Student: What is the starting design, and how does it sit on its target?

Tutor: It is a nanobody against a nucleotidyltransferase from Phycisphaerae. The structures and binding effects here are all inferred by computation, not observed.

Student: I have the sequences, numbered sequentially along each chain rather than by an antibody scheme.

Target: MVKQELTTRLRTAIEHSPYRPSIKSVAVFGSHLHGTAGPDSDIDVLIDFTPEATIGLLEFIEIQEQLTAALGRKVDLLTPQSLSKYFRNQVLHEAQPVYEA

Starting binder: QVQLVETGGGSVQAGDSLTLSCAASERTSNIRLVGWYRQVPGKEREPVAALYVRGGRTNYADSVEGRFTISRDNAKNTMYLRMSSLKPEDTAVYYCAALLREGPGRFRDYWGQGTQVTVSS

Here is the predicted structure of the unmutated complex.
């Protein structure tokens, strides 16, 4: 239940985002997706941008804040490129897809 | 900066158990993932076990599943790797590692110095 609600809200926020043309995929990792998640559970969101995207720090923070507002829980946004090779594959294999362009 | 210190390595016989500890220099809510990696000379570091701090999920390499257990202290300042039914192919330098969020879109991994585990036939 909580996982389905979370996924739906996140997908809807991405689909309505002015940045949607720059977004290739979105997934959630390591977060409580069970119905017992507490109100203080921050959500780690993995976002992958298209090769053509020009997303700077300000735009990145804006996307993070939009997702936070949509979920009512703090979203910590990260990209695959922000991870070292040692963690990237592990995170990508564990991530649960939410949106694909 | 977070410092990670491994202890508990050593030489054991095949079939023995060994527990590695990894103490972090400070407690922080910025840790997202903790894990153990191992490296045999001449090869790349490979993942062994991971604990996703948010949600408590664990993940293991196929070669160690069912034999190794990653856990974290309730104080959230130390993590462990309990290794049972050790095999000679488990011989490696074991590294603890942590993935920390340092700002919007900025993540950094921190590594211990490594501890040797040697398993004799």
């Amino acid at each position: 239940m909580v996982k389905q609600e979370l996924t739906t809200r996140l997908r809807t926020a991405i689909e309505h985002s002015p940045y949607r043309p720059s977004i290739k995929s979105v997934a959630v990792f390591g977060s409580h997706l069970h119905g017992t998640a507490g109100p203080d559970s921050d959500i780690d969101v993995l976002i992958d941008f298209t090769p053509e995207a020009t997303i700077g720090l300000l735009e990145f923070i804006e996307i993070q804040e939009q997702l936070t507002a949509a979920l009512g829980r703090k979203v910590d946004l990260l990209t695959p490129q922000s991870l070292s090779k040692y963690f990237r594959n592990q995170v990508l294999h564990e991530a649960q897809p939410v949106y694909e362009a | 900066q977070v410092q990670l210190v491994e202890t508990g390595g050593g030489s054991v016989q095949a079939g023995d158990s060994l527990t590695l500890s990894c103490a972090a220099s400070e407690r922080t809510s910025n840790i997202r993932l903790v894990g153990w990696y191992r490296q045999v000379p001449g090869k790349e570091r490979e993942p062994v076990a991971a604990l996703y701090v948010r949600g408590g999920r664990t993940n293991y390499a196929d070669s160690v599943e069912g034999r190794f257990t990653i856990s974290r202290d309730n104080a959230k300042n130390t993590m462990y790797l309990r290794m049972s039914s050790l095999k000679p192919e488990d011989t490696a330098v074991y590294y603890c590692a942590a993935l920390l969020r340092e700002g919007p879109g900025r993540f950094r991994d921190y590594w211990g110095q490594g501890t040797q585990v040697t398993v004799s036939s």

Tutor: The binder's Arg32 in CDR1, Arg54 in CDR2 and Arg101 in CDR3 face an acidic patch, the target's Asp42, Asp44 and Asp76. Binder Leu33, Leu99 and Phe107 cover the target's hydrophobic Leu78, Leu83 and Phe87. Binder Tyr52 and Arg57 meet target Glu94, while framework Tyr37 and Trp111 rest against target Tyr86.

Student: Suppose A50K+R54H+G55Q+A98K enters the binder. What happens to binding?

Tutor: It would likely weaken greatly, and no reliable pose emerges. The variant gives up Arg54's salt bridges to the acidic patch and enlarges small residues near the target's Gln90, Ser31 and Phe87. Crowding is plausible, but the substitutions cannot be separated.

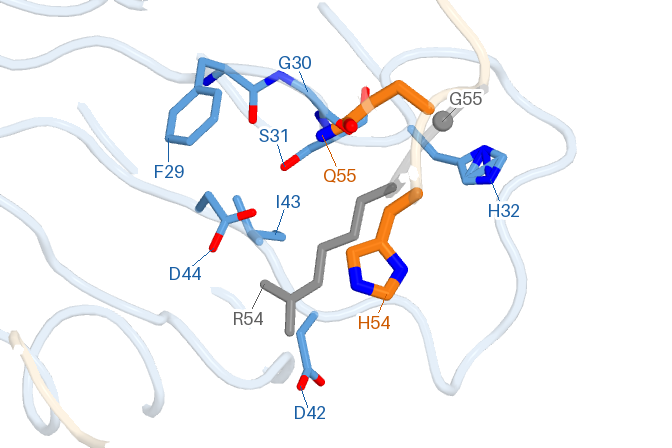
R54H and G55Q laid onto the earlier pose near target Ser31, Asp42 and Asp44, with old side chains gray, new ones orange and target residues blue. Only one of the repeated predictions is pictured each time, with dashes for its possible hydrogen bonds; a bond that most other predictions lack is treated as absent in the text.

Student: Does Y52R+G55N reduce binding?

Tutor: Yes, predicted binding drops sharply. Both new CDR2 residues hydrogen-bond to the backbone of target Gly30, but position 52 loses its packing on target Phe29 and its bond to the Gln90 backbone. Polar contacts may be poor compensation for the ring.

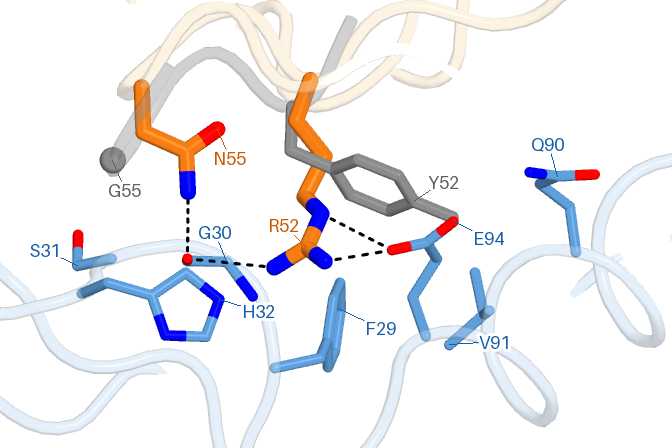
Y52R and G55N near target Phe29, Gly30 and Glu94.

Student: Does G55S+F107Y retain, exceed or fall short of the starting design's binding?

Tutor: It is predicted to exceed it, becoming the best design so far. Binder Tyr107 keeps the ring against target Leu78 and Leu83, and its hydroxyl can now hydrogen-bond to Asp44. Binder Ser55 settles against target Ser31, where glycine only grazed. Either could contribute.

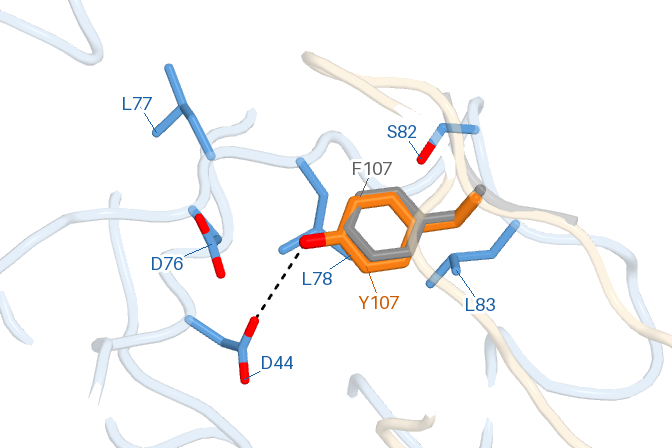
F107Y beside target Asp44, Leu78 and Leu83.

Student: With those carried forward, does the binder attach better after R32I+L33Y?

Tutor: No, it is expected to attach less well. Binder Tyr33 extends from target Phe87 to Gln90 and Val91, but Ile32 cannot form arginine's salt bridges with target Asp44 and Asp76. That loss probably outweighs the extra packing.

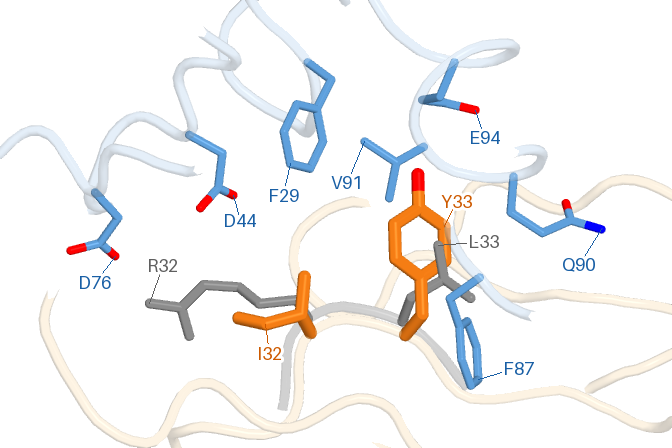
R32I and L33Y near target Asp44, Asp76 and Phe87.

Student: What would Y52H+Y107N do?

Tutor: Binding would probably weaken a great deal. Binder His52 gains a hydrogen bond to target Asp44 but leaves Gln90 and Glu94. Binder Asn107 bonds to target Ser82 but leaves Asp44 and Leu78. Smaller polar residues seem to cover these surfaces poorly.

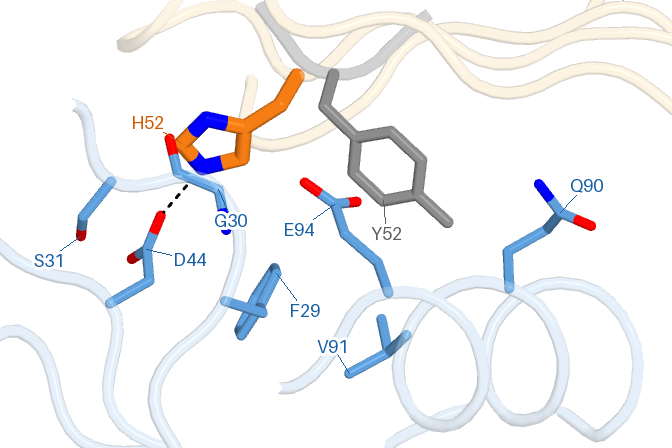
Y52H near target Phe29, Asp44 and Glu94.

Student: Does Y52N+R57K+L99H+Y107F reduce binding?

Tutor: Yes, heavily in the prediction, with no dependable pose. The variant removes the hydroxyl that reached target Asp44 and puts polar residues where Tyr52 and Leu99 covered target Phe29, Leu83 and Phe87. No single cause can be assigned.

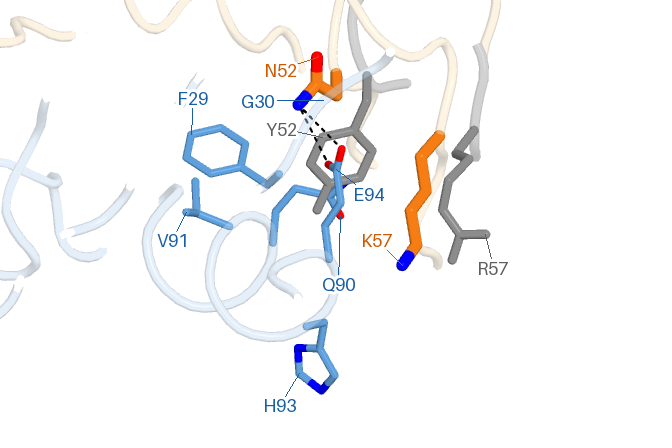
Y52N and R57K near target Phe29, Gln90 and Glu94.

Student: How does R54N+S55N+R57Y+G105L compare with the best design so far?

Tutor: Its computed binding falls far short. Binder Asn55 adds hydrogen bonds and Leu105 reaches target Leu57 and Phe60. However, salt bridges from positions 54 and 57 give way to neutral hydrogen bonds, position 105 loses its backbone bond to target Leu77, and Tyr107 lets go of Asp44. These losses may add up.

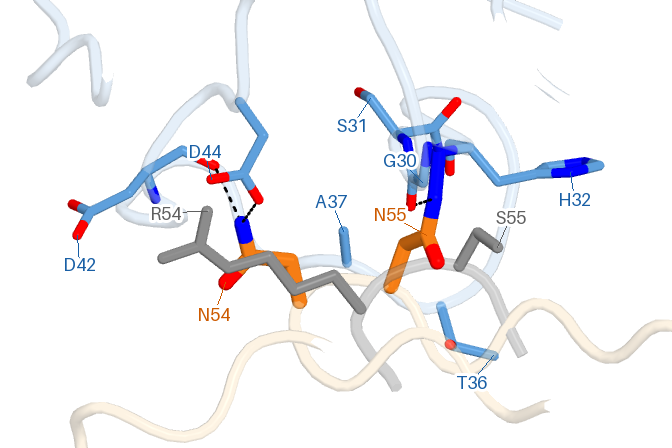
R54N and S55N near target Ser31, Asp42 and Asp44.

Student: Does the binder attach better after L33I+L99H?

Tutor: No, it is predicted to attach far less well, without a trustworthy pose. Both leucines lay against target Phe87, and Leu99 also against Leu83. Isoleucine stays hydrophobic, so the more polar histidine is the likelier cause.

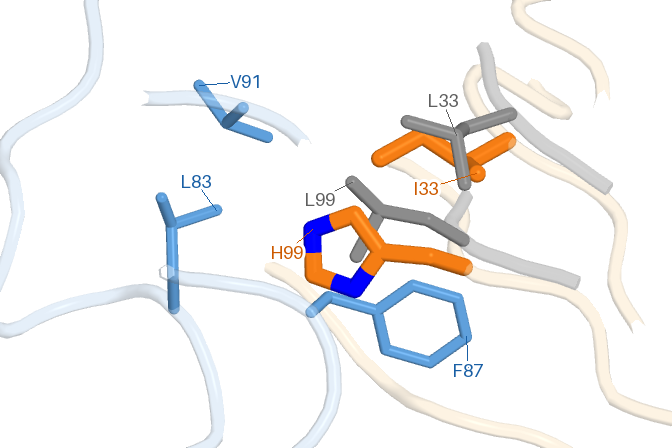
L33I and L99H near target Leu83 and Phe87.

Student: Suppose the binder takes A50F+S55D+L99N+P104L.

Tutor: Binding would likely weaken severely, and the pose is again uncertain. Asparagine replaces the leucine that covered target Leu83 and Phe87, while position 50 gains bulk near target Gln90 and position 55 gains charge near Ser31. Any of these might interfere.

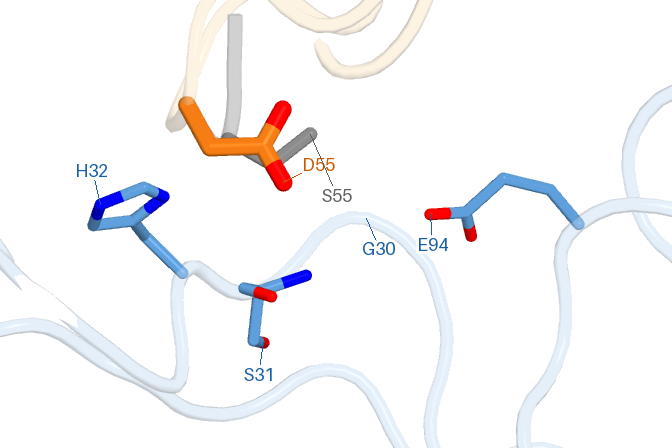
S55D laid onto the earlier pose near target Gly30, Ser31 and Glu94.

Student: Does L33I+Y52F reduce binding?

Tutor: No, it increases predicted binding, and this becomes the best design so far. Binder Ile33 still meets target Phe87. Binder Phe52 gives up the hydrogen bond to target Gln90's backbone but packs against Gln90 and Val91 as well as Phe29, while binder Asn59 now bonds to Gln90. The ring seems to matter more than its hydroxyl.

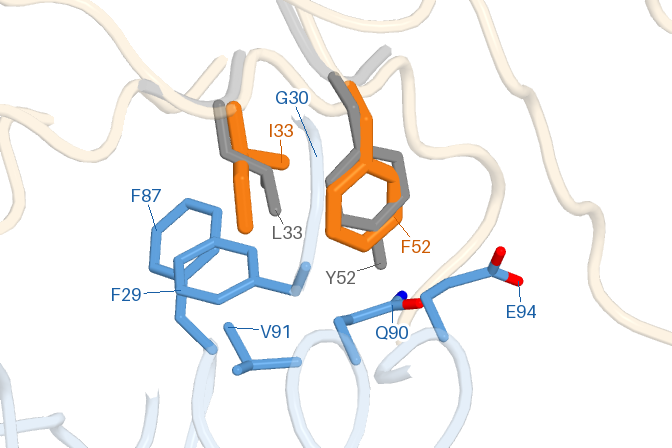
L33I and Y52F near target Phe29, Phe87 and Val91.

Student: Does adding R54A+L100I+P104I+R108E retain, exceed or fall short of that?

Tutor: It exceeds it in the model, and all four carry forward. Binder Ala54 rests on target Ser31 and forfeits arginine's salt bridges, but Arg32 now pairs with target Asp42 too, perhaps compensating. Binder Ile104 covers target Phe60 as well as Ile61, a hydrophobic helix face. Positions 100 and 108 make no lasting contact, so the interface does not explain any effect they have.

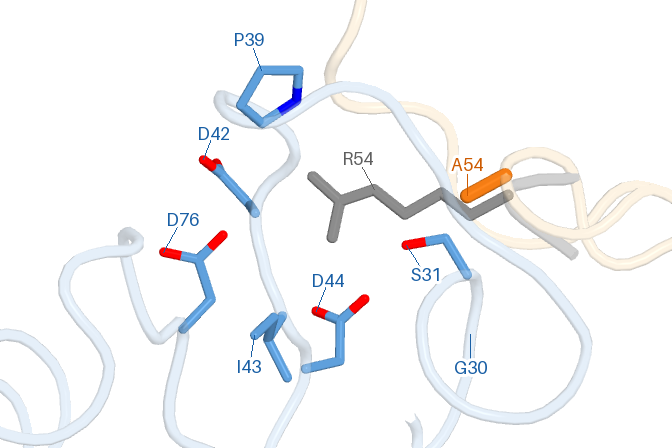
R54A near target Ser31, Asp42 and Asp44.

Student: Does the binder attach better after A50S+L99I+R101G+G105N?

Tutor: No, modelled attachment is much poorer. Binder Asn105 gains hydrogen bonds to target Thr79 and Ser82, but Gly101 loses the salt bridge to Asp76, Ile99 misses Leu83, and Tyr107 loses its bond to Asp44. The new bonds apparently cannot cover those losses.

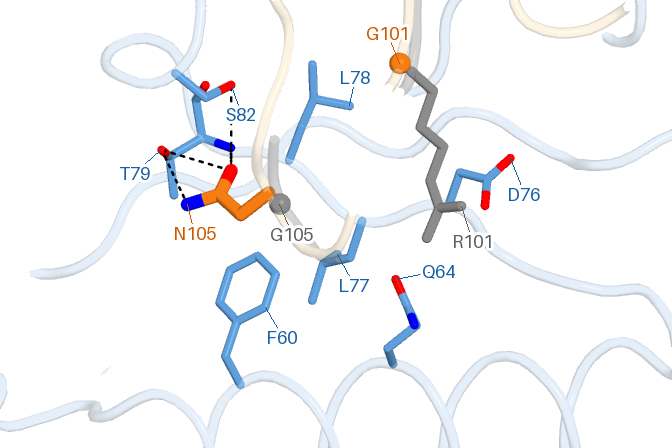
R101G and G105N near target Asp76, Thr79 and Ser82.

Student: What happens with L99G+R101Q+G105A+Y107E?

Tutor: Binding would probably fall steeply, and no convincing pose is found. CDR3 loses hydrophobic side chains and a positive charge, and gains a glutamate that may repel the target's Asp44 and Asp76.

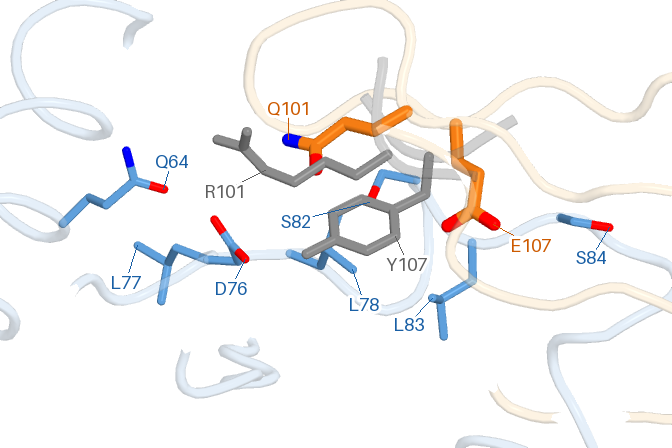
R101Q and Y107E near target Asp76, Leu78 and Leu83.

Student: Does A54R+R57S reduce binding?

Tutor: No, predicted binding holds about level, so the best design so far stays. The restored Arg54 pairs with target Asp44, but binder Arg32 loses Asp42, suggesting overlapping roles. Binder Ser57 keeps a hydrogen bond to target Glu94 in place of the salt bridge. Gains and losses may cancel.

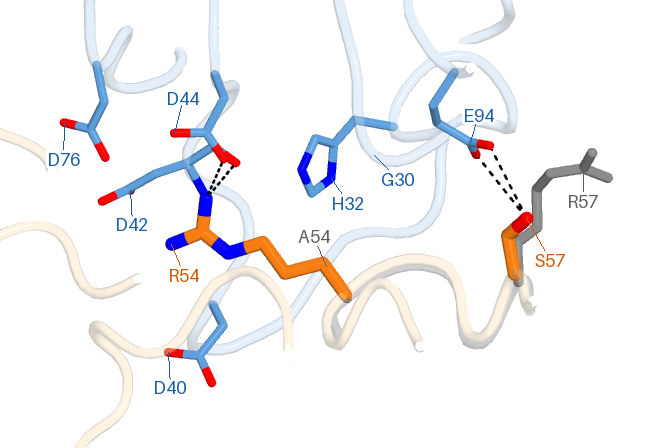
A54R and R57S near target Asp42, Asp44 and Glu94.

Student: Where does I33F+F52Y stand against the best design so far?

Tutor: It is expected to fall short. Binder Phe33 spreads onto target Phe29, Val91 and Glu94, while Tyr52 keeps only Glu94. The neighbouring rings may compete for the same space.

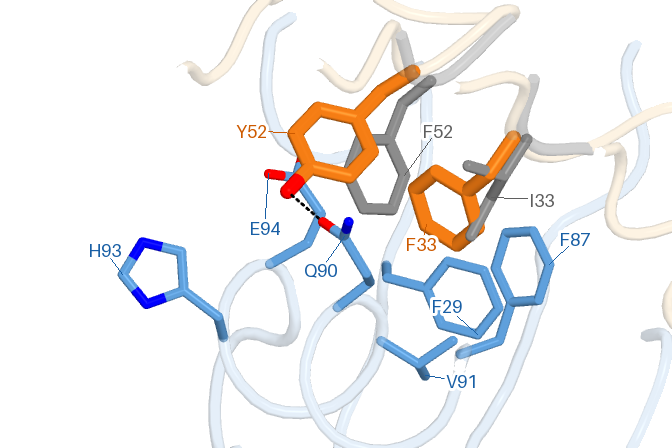
I33F and F52Y near target Phe29, Phe87 and Glu94.

Student: Does the binder attach better after L99I+Y107L?

Tutor: No, computed attachment is far weaker. Both residues stay hydrophobic, yet neither reaches target Leu83, and Leu107 cannot reproduce tyrosine's bonds to target Asp44 and the Asp76 backbone. Shape seems to count alongside hydrophobicity.

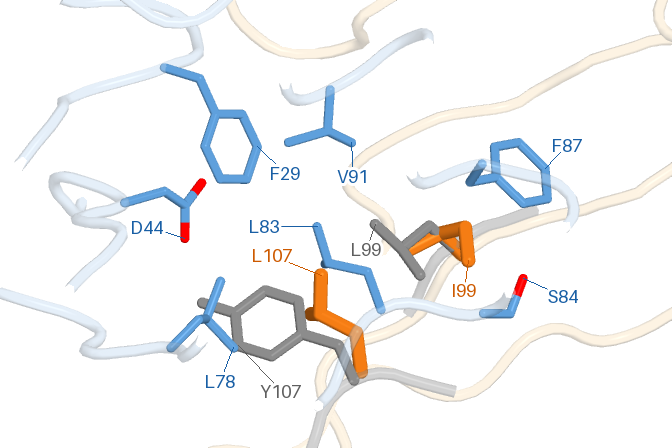
L99I and Y107L near target Leu78, Leu83 and Phe87.

Student: Suppose we introduce R57K+L99N+Y107N+D109E.

Tutor: Binding would probably weaken. Binder Glu109 preserves the contacts with target Ser84 and Phe87, but Lys57 forms no salt bridge to Glu94. Binder Asn107 turns to target Ser82, and both asparagines miss Leu83, which plausibly contributes.

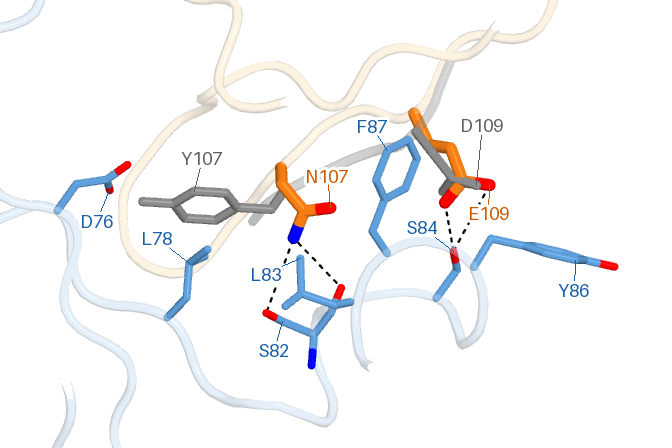
Y107N and D109E near target Ser82, Leu83 and Ser84.

Student: Does R57K+Y107R reduce binding?

Tutor: Yes, the prediction is weaker. Binder Lys57 keeps the salt bridge to target Glu94 here, though it loses His34. Binder Arg107 packs on target Leu78 and Leu83 and pairs with Asp44, but Arg32 loses its salt bridges to Asp42 and Asp76. The new arginine may displace the existing one.

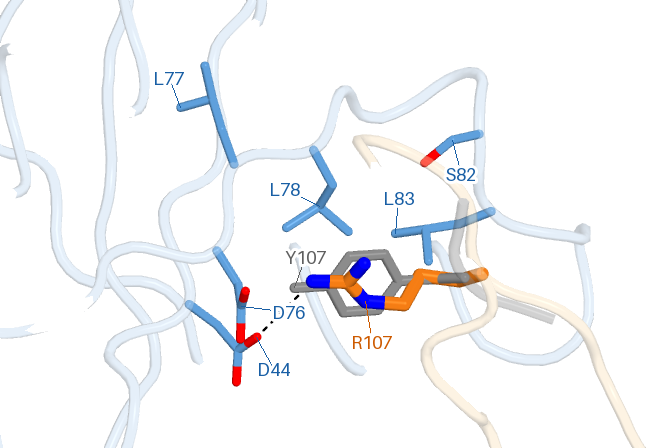
Y107R beside target Asp44, Asp76 and Leu78.

Student: Which design is best overall?

Tutor: The one carrying L33I+Y52F+R54A+G55S+L100I+P104I+F107Y+R108E. Its predicted binding is far better than the start's, and its modelled interface is confident.

Final binder: QVQLVETGGGSVQAGDSLTLSCAASERTSNIRIVGWYRQVPGKEREPVAALFVASGRTNYADSVEGRFTISRDNAKNTMYLRMSSLKPEDTAVYYCAALIREGIGRYEDYWGQGTQVTVSS

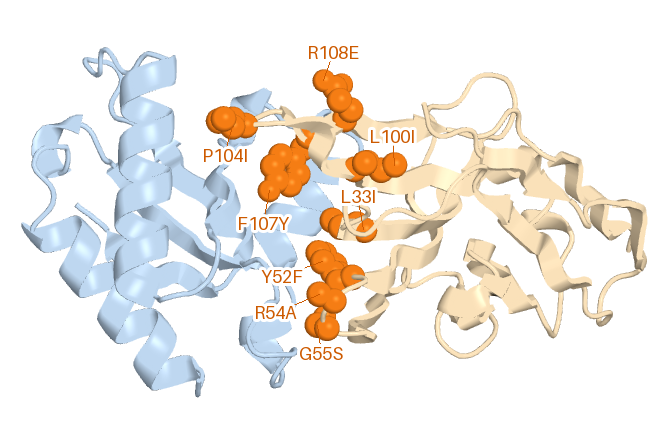
The whole final complex, with the target pale blue, the binder pale orange and side chains that differ from the start as orange spheres.

Student: So what does this target want from a binder?

Tutor: The predictions favor fitted hydrophobic packing beside a few well-placed charges. Binder Leu99 and Ile33 cover the target's Leu83 and Phe87 surface, Phe52 sits on Phe29, and Ile104 meets Phe60 and Ile61. Binder Tyr107 suits the boundary, with its ring on target Leu78 and Leu83 and its hydroxyl toward Asp44. Arginines at 32 and 101 serve the acidic patch, allowing a small residue at 54. Binder Arg57 pairs with target Glu94, though it may be replaceable, and Tyr37, Trp111 and Asp109 hold the target's Ser84 to Phe87 stretch.

The predictions argue against replacing Leu99 or Tyr107, putting a non-aromatic or more polar residue at 52, placing a ring at 33, or removing the charge at 32 or 101. Because substitutions always come in groups, each of these preferences is an inference from patterns across variants.